The starting design was an antibody Fv directed at a DUF4157 domain-containing protein from Bacteroidota, and it met the target through loops of both variable domains. All structures and outcomes described here were computed by structure prediction, and none was measured.

Target sequence: MIVIVNKYFMRKGFAGITLWPFVILRNKGLKQDPVFLNHERIHYKQQAELLVIPFYIWYFLEFILKYAFYKDPYLTYRNLSFEREAYSHERDLAYCSKRKLWSFTRFLSRKA

Starting design: VH: QVQLQESGPGLVKPSETLSLTCTVSGFSDYLDSWHWVRQAPGKGLEWLGVIFSSGYTDYNTPFTSRLTISVDTSKNQFSLKLSSVTAADTAVYYCARRDEDFNMHWGQGTLVTVSS VL: EIVLTQSPDFQSVTPKEKVTITCRASQSVDKYLHWYQQKPDQSPKLLIKHATQSLSGIPSRFSGSGSGTDFTLTINSLEAEDAATYYCQQDDKLPYTFGQGTKLEIK

Predicted starting complex, target first:
């Protein structure tokens, strides 16, 4: 996992993004927050197991489908399976060392 | 244009818990971090700890067993609790916000005296 | 823990003179070193961030230089209002630390 800091790659309101094998952070201070980094590390694992491009296709399609239900971009984002896994486990700093393949599939339903 | 205001008791008895609250106008940016710093009379600045927007906290080594920093976003407040205080904890306590551009916005500070 | 050592601890300076304050870190902090000014009974005020970056509203006579372990704050033409205590501070690694302070007085 290669961490890059670039303010201009990120639009305002986004702190970081995982683009395997890179994690791009908006500012250096985010490196000092291990919960934030772990959240992105979970996305790193998700992208790797789905061979990167299929991850982005799934992410986009899941967003479209769930947006039809939530009708709010932020609510939709928080309820994507990938994001629900990440938010649910971001405080467990050992999660990625014990994470099983396909763990995000447990979060596919609209209810956590 | 974030403004910070410390509040809490100015006098605390030894062995009790010092409790301070920082009220923030415009509590809005998840890239911010929230800090407590103190300054004993006639002494330099001492960093106490931080809470990040994620809720992650980290404390300066001497304070790891006594210090708790927490946030209440519904009230636009973050707080400090320092247990088992002694006269050495007498200081001016500052709350501070570090924004995404690493600018630091300070409160005015509040003197807390630890005395019987 | 990264120890920041300032020099001098105290300096009495004639107005209009150049003043140099140094800060040495016990290990590299890259560019993540900041300078603060504190006047009596006031909160610290950020002068220079990331070793060299001036902030808006700070007089141009203040400048910073250095990287790694050795840093310098320079006041090119001291004004009477610059009498204060100056601190360096690092935020490269937790726990964050301050220098011990440098007190400037006007002769």
């Amino acid at each position: 996992m290669i961490v890059i800091v670039n303010k201009y790659f990120m639009r305002k309101g986004f702190a970081g993004i995982t683009l395997w094998p890179f994690v791009i952070l908006r500012n250096k201070g985010l490196k000092q927050d291990p919960v934030f980094l772990n959240h992105e590390r979970i996305h790193y694992k998700q992208q790797a197991e789905l061979l990167v491009i299929p991850f982005y296709i799934w992410y986009f399609l899941e967003f479209i489908l769930k947006y039809a239900f939530y009708k709010d971009p932020y609510l939709t984002y928080r309820n994507l399976s990938f994001e629900r896994e990440a938010y649910s486990h971001e405080r467990d700093l050992a999660y990625c060392s014990k994470r099983k393949l396909w763990s995000f599939t447990r979060f596919l339903s609209r209810k956590a | 244009q974030v403004q910070l205001q410390e509040s809490g008791p100015g006098l605390v008895k030894p062995s009790e818990t010092l409790s301070l609250t920082c009220t923030v106008s415009g509590f809005s940016d998840y890239l911010d971090s929230w800090h407590w710093v103190r300054q004993a009379p006639g002494k330099g600045l001492e960093w106490l700890g931080v809470i990040f927007s994620s809720g992650y906290t980290d404390y300066n080594t001497p304070f790891t067993s006594r210090l708790t920093i927490s946030v209440d976003t519904s009230k636009n407040q973050f707080s400090l609790k320092l247990s088992s205080v002694t006269a050495a904890d007498t200081a001016v306590y500052y709350c501070a916000r570090r924004d995404e551009d690493f600018n630091m916005h300070w409160g005015q500070g509040t003197l807390v005296t630890v005395s019987s | 823990e990264i120890v920041l050592t300032q020099s001098p601890d105290f300096q009495s300076v004639t107005p209009k003179e150049k003043v140099t304050i140094t800060c040495r870190a016990s290990q590299s902090v890259d560019k993540y070193l900041h300078w603060y000014q504190q006047k009596p009974d006031q909160s610290p005020k950020l002068l220079i961030k990331h070793a060299t970056q001036s902030l808006s509203g700070i007089p141009s006579r203040f400048s910073g230089s250095g990287s790694g372990t050795d840093f310098t704050l320079t006041i090119n033409s001291l004004e009477a209002e610059d009498a204060a205590t100056y601190y360096c501070q690092q935020d490269d690694k937790l726990p964050y630390t301050f220098g011990q302070g440098t007190k400037l007085e006007i002769k």

Residues are numbered sequentially along each chain, not by an antibody scheme. In CDR-H1, heavy Tyr30 lay along the target loop from Gly13 to Ala15, with heavy Leu31 beside it. CDR-H2 covered target Gln32 to Val35 with heavy Phe52, Ser54 and Tyr56. In CDR-H3, heavy Glu100 and Asp101 formed salt bridges with target Arg26 and Lys7, respectively, while heavy Phe102 rested on target Asn27 and Lys28. Light Tyr32, Asp91, Asp92 and Tyr96 gathered around target Lys28 and Gln32.

## Heavy Y30D+F52G

The first mutant combined heavy Y30D+F52G. Tyr30 had lain against target Gly13, Phe14 and Ala15 and hydrogen-bonded to their backbone, while Phe52 had covered target Gln32 and Asp33. The modelled interface deteriorated sharply, and the antibody could no longer be placed reliably. Removing both rings probably cost much buried surface, although this mutant could not apportion the loss between them.

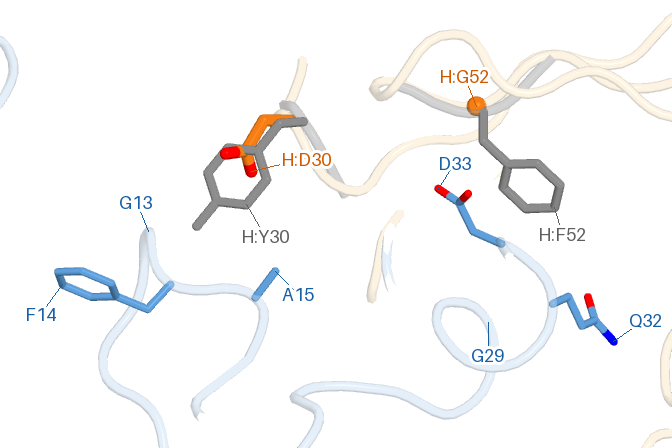
Heavy Y30D+F52G is laid onto the earlier pose, with old side chains in gray, new ones in orange, and target residues including Gly13 to Ala15, Gln32 and Asp33 in blue. In every panel, a dashed line is a polar contact in that particular model; the text counts only contacts that most of the models share.

## Heavy F52N

Heavy F52N changed only the ring over target Gln32 and Asp33, replacing it with a small polar amide. The edit was computed to be strongly unfavorable, and no trustworthy pose emerged. The broad face of phenylalanine presumably offered packing that asparagine could not supply.

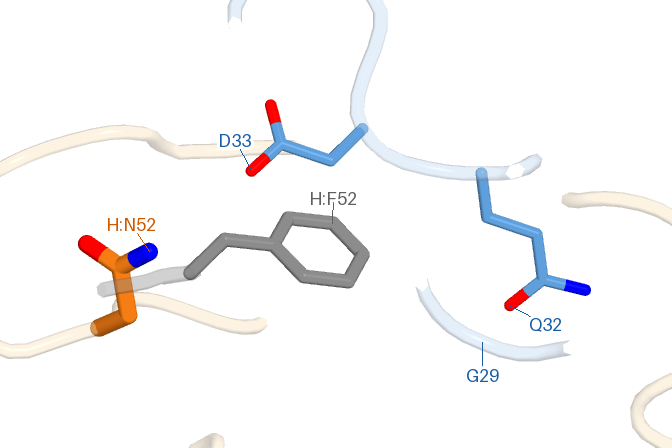
Heavy F52N is superimposed on the earlier pose beside target Gly29, Gln32 and Asp33.

## Heavy Y30S

With heavy Y30S, serine replaced the tyrosine that had followed the backbone of target Gly13 to Ala15. The modelled interface held about level, and the starting sequence remained the working design. Serine only grazed target Gly13 and Ala15, and light Asp91 lost its backbone hydrogen bond to target Lys28. Despite its extensive contacts, the tyrosine appeared dispensable.

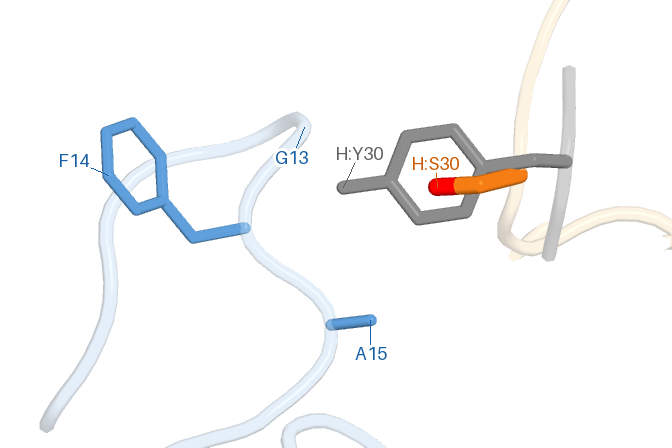
Heavy Y30S is shown with target Gly13, Phe14 and Ala15.

## Heavy Y56R

Heavy Tyr56 had rested across target Asp33, Pro34 and Val35, and Y56R exchanged it for a flexible, positively charged chain. The modelled interface deteriorated, leaving the pose uncertain. Arginine might in principle pair with the aspartate, but the proline and valine probably suited a flat ring better.

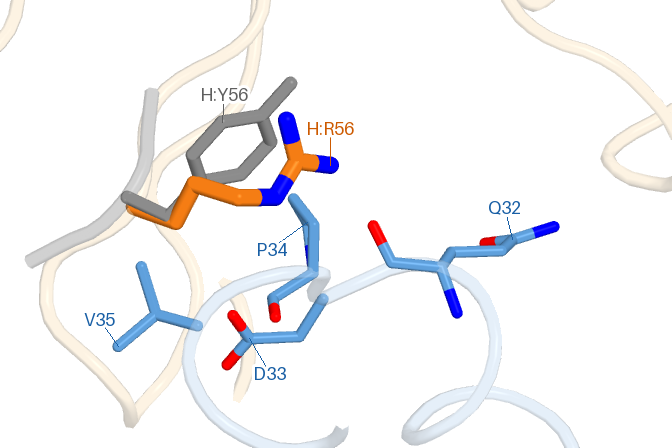
Heavy Y56R is overlaid on the earlier pose near target Gln32 to Val35.

## Light D92W

Light D92W put tryptophan in place of a CDR-L3 aspartate that had formed a salt bridge with target Lys28 and backbone hydrogen bonds to Lys28 and Gln32. This was computed to be highly unfavorable. No dependable pose remained to inspect, but lost charge pairing and added bulk were both plausible causes.

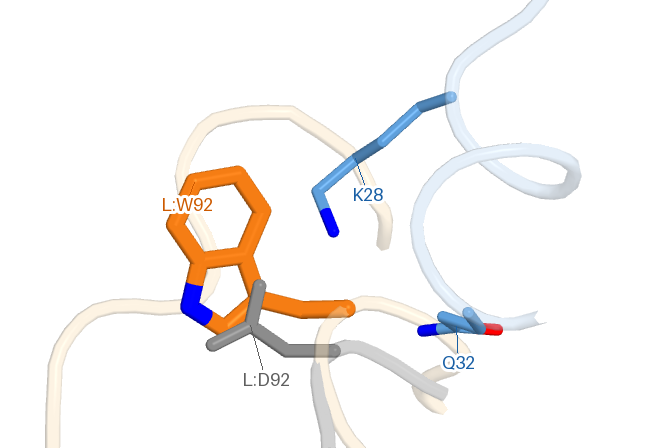
Light D92W appears beside target Lys28 and Gln32.

## Heavy Y30R+S54T

Heavy Y30R+S54T altered both the tyrosine along target Gly13 to Ala15 and a CDR-H2 serine. That serine had hydrogen-bonded to target Asp33, touched Val35 and made a backbone hydrogen bond to Arg91. The modelled interface improved, and this mutant became the working design.

Heavy Arg30 now hydrogen-bonded to target Tyr87. Heavy Thr54 kept the serine's contacts and added packing against target Asp33 and Phe36, while light Asp91 lost its backbone bond to target Lys28. Threonine's extra methyl group may have filled space without sacrificing the hydroxyl, but neither edit was tested alone, so the gain belonged to the pair.

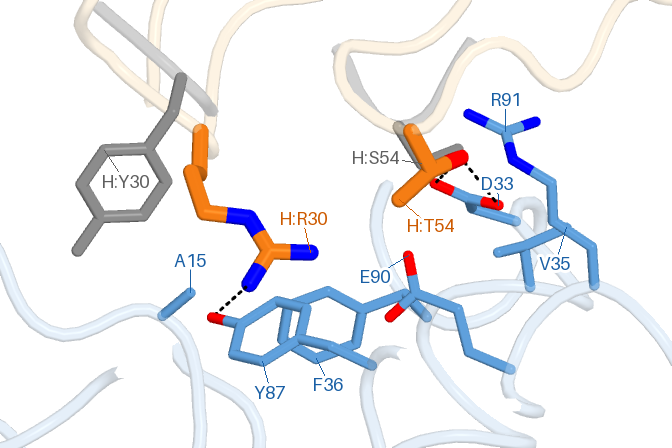
Heavy Y30R+S54T is drawn with target residues including Ala15, Asp33, Val35, Phe36, Tyr87 and Arg91.

## Light D92P

Light D92P introduced proline where aspartate had engaged target Lys28 and Gln32. Relative to the new working design, the edit was computed to be unfavorable. Proline retained the backbone bond to Gln32 but lost both links to Lys28. Light His50 now touched that lysine, light Asp91 formed a salt bridge with it, and light Leu94 met target Gln32, evidently without making up the difference. Together with the tryptophan result, this suggested that the lysine was best served by an acid at light position 92.

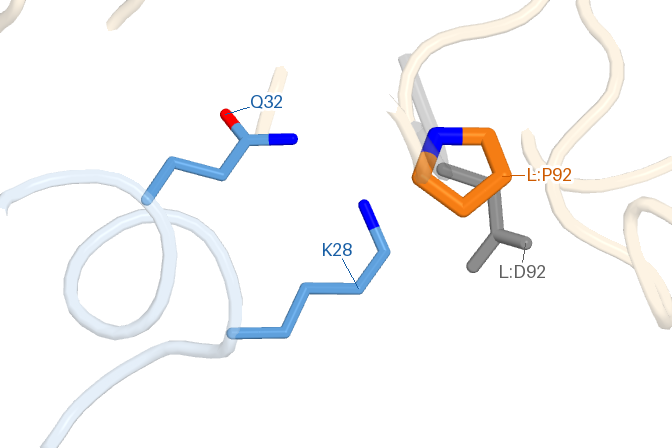
Light D92P is shown with target Lys28 and Gln32.

## Heavy D101N

Heavy D101N neutralized the CDR-H3 aspartate paired with target Lys7 while preserving its shape. The computed effect was negligible, and the edit was not retained. Asparagine made only marginal contact with the lysine, which implied that this salt bridge had contributed little.

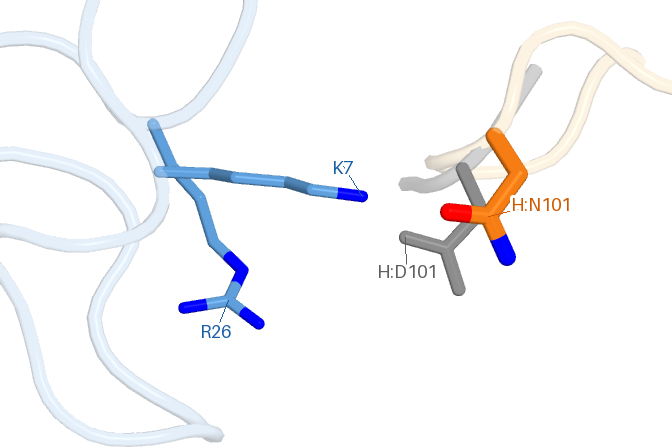
Heavy D101N is pictured near target Lys7 and Arg26.

## Heavy Y56L

In heavy Y56L, a branched aliphatic side chain replaced the ring spanning target Asp33, Pro34 and Val35. A large deterioration of the modelled interface followed, with no reliable placement of the antibody. Hydrophobic character alone seemed insufficient for this patch.

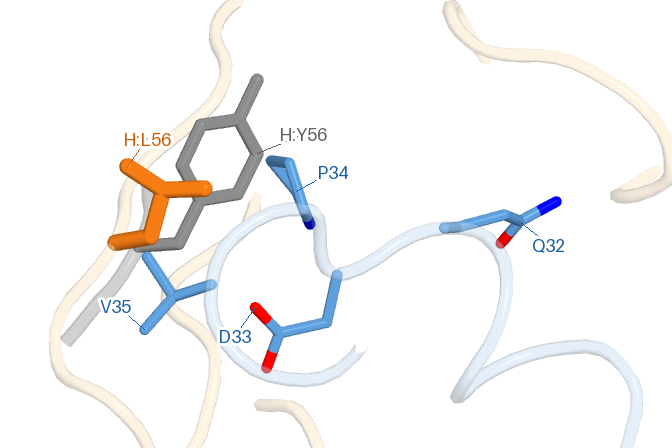
Heavy Y56L is displayed alongside target Gln32 to Val35.

## Heavy Y56M

Heavy Y56M substituted the longer, more pliable methionine for the same tyrosine over target Asp33 to Val35. It was computed to be strongly unfavorable, and the pose was again unresolved. Since arginine, leucine and methionine all fell short, the likeliest requirement was a rigid aromatic face, a common partner for proline.

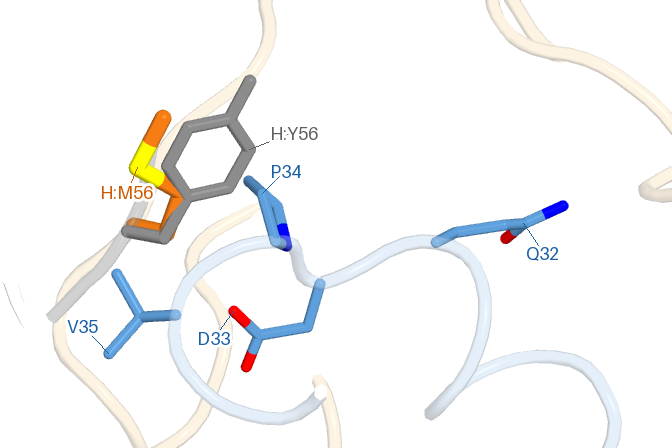
Heavy Y56M is seen with target Gln32 to Val35.

## Heavy G55S

Heavy G55S added a small side chain to a CDR-H2 glycine that had only brushed target Arg91. The outcome was computed to be neutral, so glycine stayed. Serine scarcely reached the arginine either, although heavy Leu31 gained contact with target Gly13. The position appeared to be peripheral, with room for a small group.

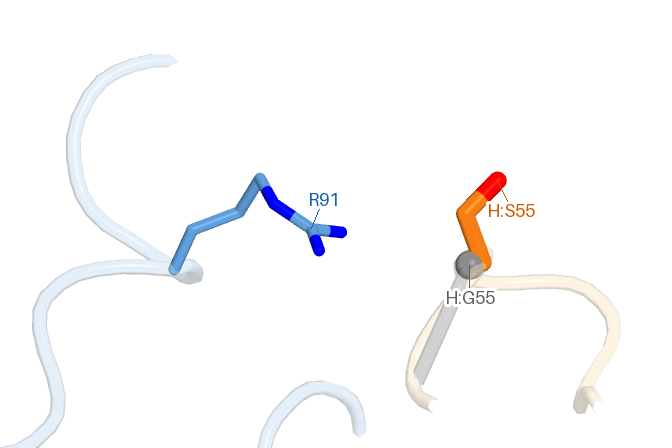
Heavy G55S is shown next to target Arg91.

## Light Y96Q

Light Tyr96 had both pressed against and hydrogen-bonded to target Gln32, and Y96Q replaced it with glutamine. The modelled interface neither improved nor deteriorated appreciably, and the working design was unchanged. The new residue found no consistent partner. Elsewhere, light Leu94 met target Gln32, heavy Glu100 bonded to the backbone of target Gly13, and heavy Asp101 paired with target Arg26, while heavy Leu31 withdrew from target Arg26 and Leu30. These gains and losses may have roughly cancelled.

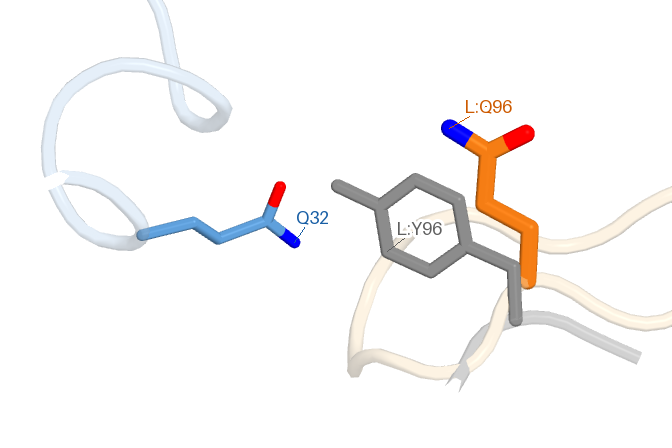
Light Y96Q is drawn beside target Gln32.

## Heavy L31A

Heavy L31A trimmed to a methyl group the CDR-H1 leucine that had sat against target Ala15, Arg26 and Leu30. The edit was computed to be favorable and joined heavy Y30R+S54T in the working design. Alanine made only glancing contact with target Ala15, Asn27 and Leu30, so the contacts did not explain the gain. A smaller residue may have let the neighboring loops settle more easily.

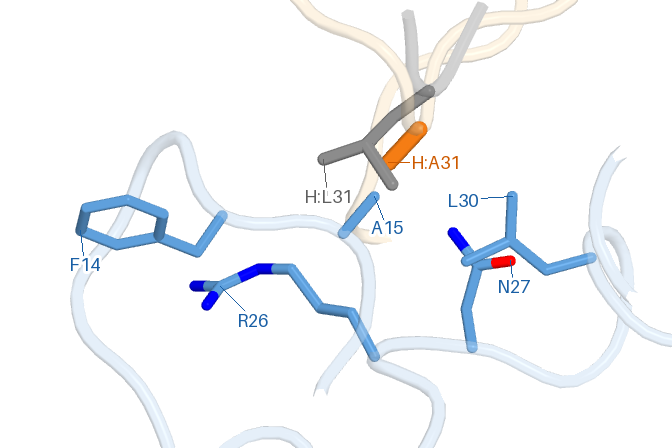
Heavy L31A appears among target Phe14, Ala15, Arg26, Asn27 and Leu30.

## Heavy R30V+A31H

Heavy R30V+A31H changed adjacent CDR-H1 residues. In the working design, Arg30 by then leaned on target Phe36, and Ala31 skimmed target Ala15, Asn27 and Leu30. The modelled interface deteriorated, and both edits were discarded. Valine lay against target Ala15 instead of Phe36, and histidine against target Gly13 and Ala15. Shorter reach at position 30, renewed bulk at 31, or both could have been responsible.

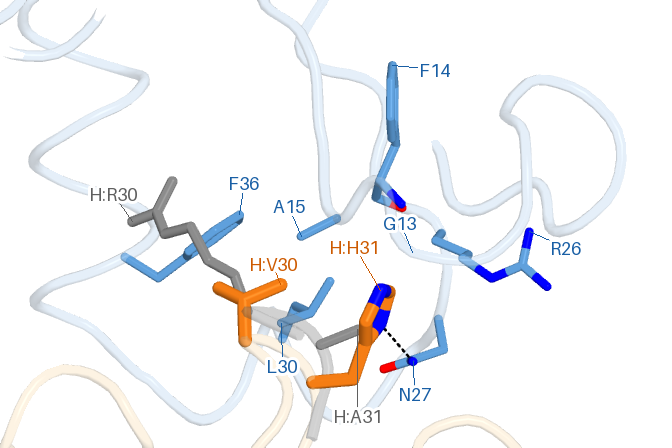
Heavy R30V+A31H is shown with target residues including Gly13, Ala15, Asn27, Leu30 and Phe36.

## Heavy F102E

Heavy F102E placed an acid where a CDR-H3 phenylalanine had rested on target Asn27 and Lys28. The modelled interface improved, and the edit was carried forward. Glutamate stayed against Asn27 and hydrogen-bonded to the backbone of Lys28. Heavy Asp101 switched its salt bridge from target Lys7 to Arg26, heavy Glu100 bonded to the backbone of target Gly13, and light Leu94 touched target Gln32. A carboxylate probably suited this polar, basic stretch better than a nonpolar ring. The same secondary gains had accompanied light Y96Q without net benefit, so their share was uncertain.

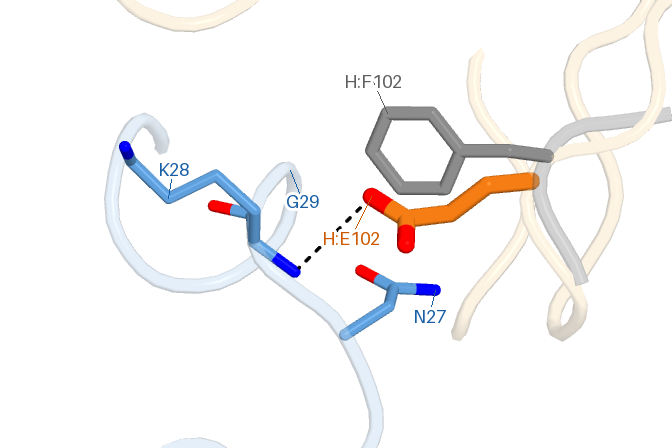
Heavy F102E is pictured with target Asn27, Lys28 and Gly29.

## The resulting design

The best design overall carried heavy Y30R+L31A+S54T+F102E and an unaltered light chain. Its interface was modelled with confidence and was computed to be far more favorable than that of the start.

Final design: VH: QVQLQESGPGLVKPSETLSLTCTVSGFSDRADSWHWVRQAPGKGLEWLGVIFSTGYTDYNTPFTSRLTISVDTSKNQFSLKLSSVTAADTAVYYCARRDEDENMHWGQGTLVTVSS VL: EIVLTQSPDFQSVTPKEKVTITCRASQSVDKYLHWYQQKPDQSPKLLIKHATQSLSGIPSRFSGSGSGTDFTLTINSLEAEDAATYYCQQDDKLPYTFGQGTKLEIK

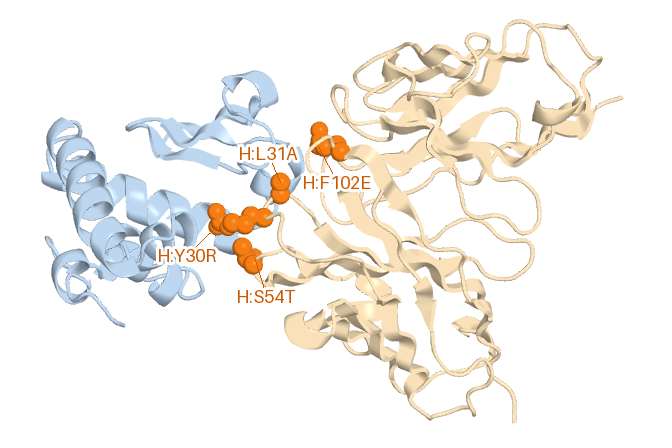
The final complex is shown with the target in pale blue, the binder in pale orange and the side chains that differ from the start as orange spheres.

The predictions favored a binder anchored on target Lys28 and the stretch from Gln32 to Phe36. Heavy Phe52, heavy Tyr56 and light Asp92 appeared to carry the interface, the first two as aromatic faces over target Gln32 to Val35 and the last as an acid paired with the lysine. Around them, the preferred residues were a small alanine at heavy 31, glutamate at heavy 102, and the combination of long-reaching arginine at heavy 30 with threonine at heavy 54. Heavy 30, 55 and 101 and light 96 each tolerated a polar replacement, showing that a visible contact was not always a necessary one. The changes to avoid, by these predictions, were nonaromatic residues at heavy 52 or 56, loss of the aspartate at light 92, and valine with histidine at heavy 30 and 31.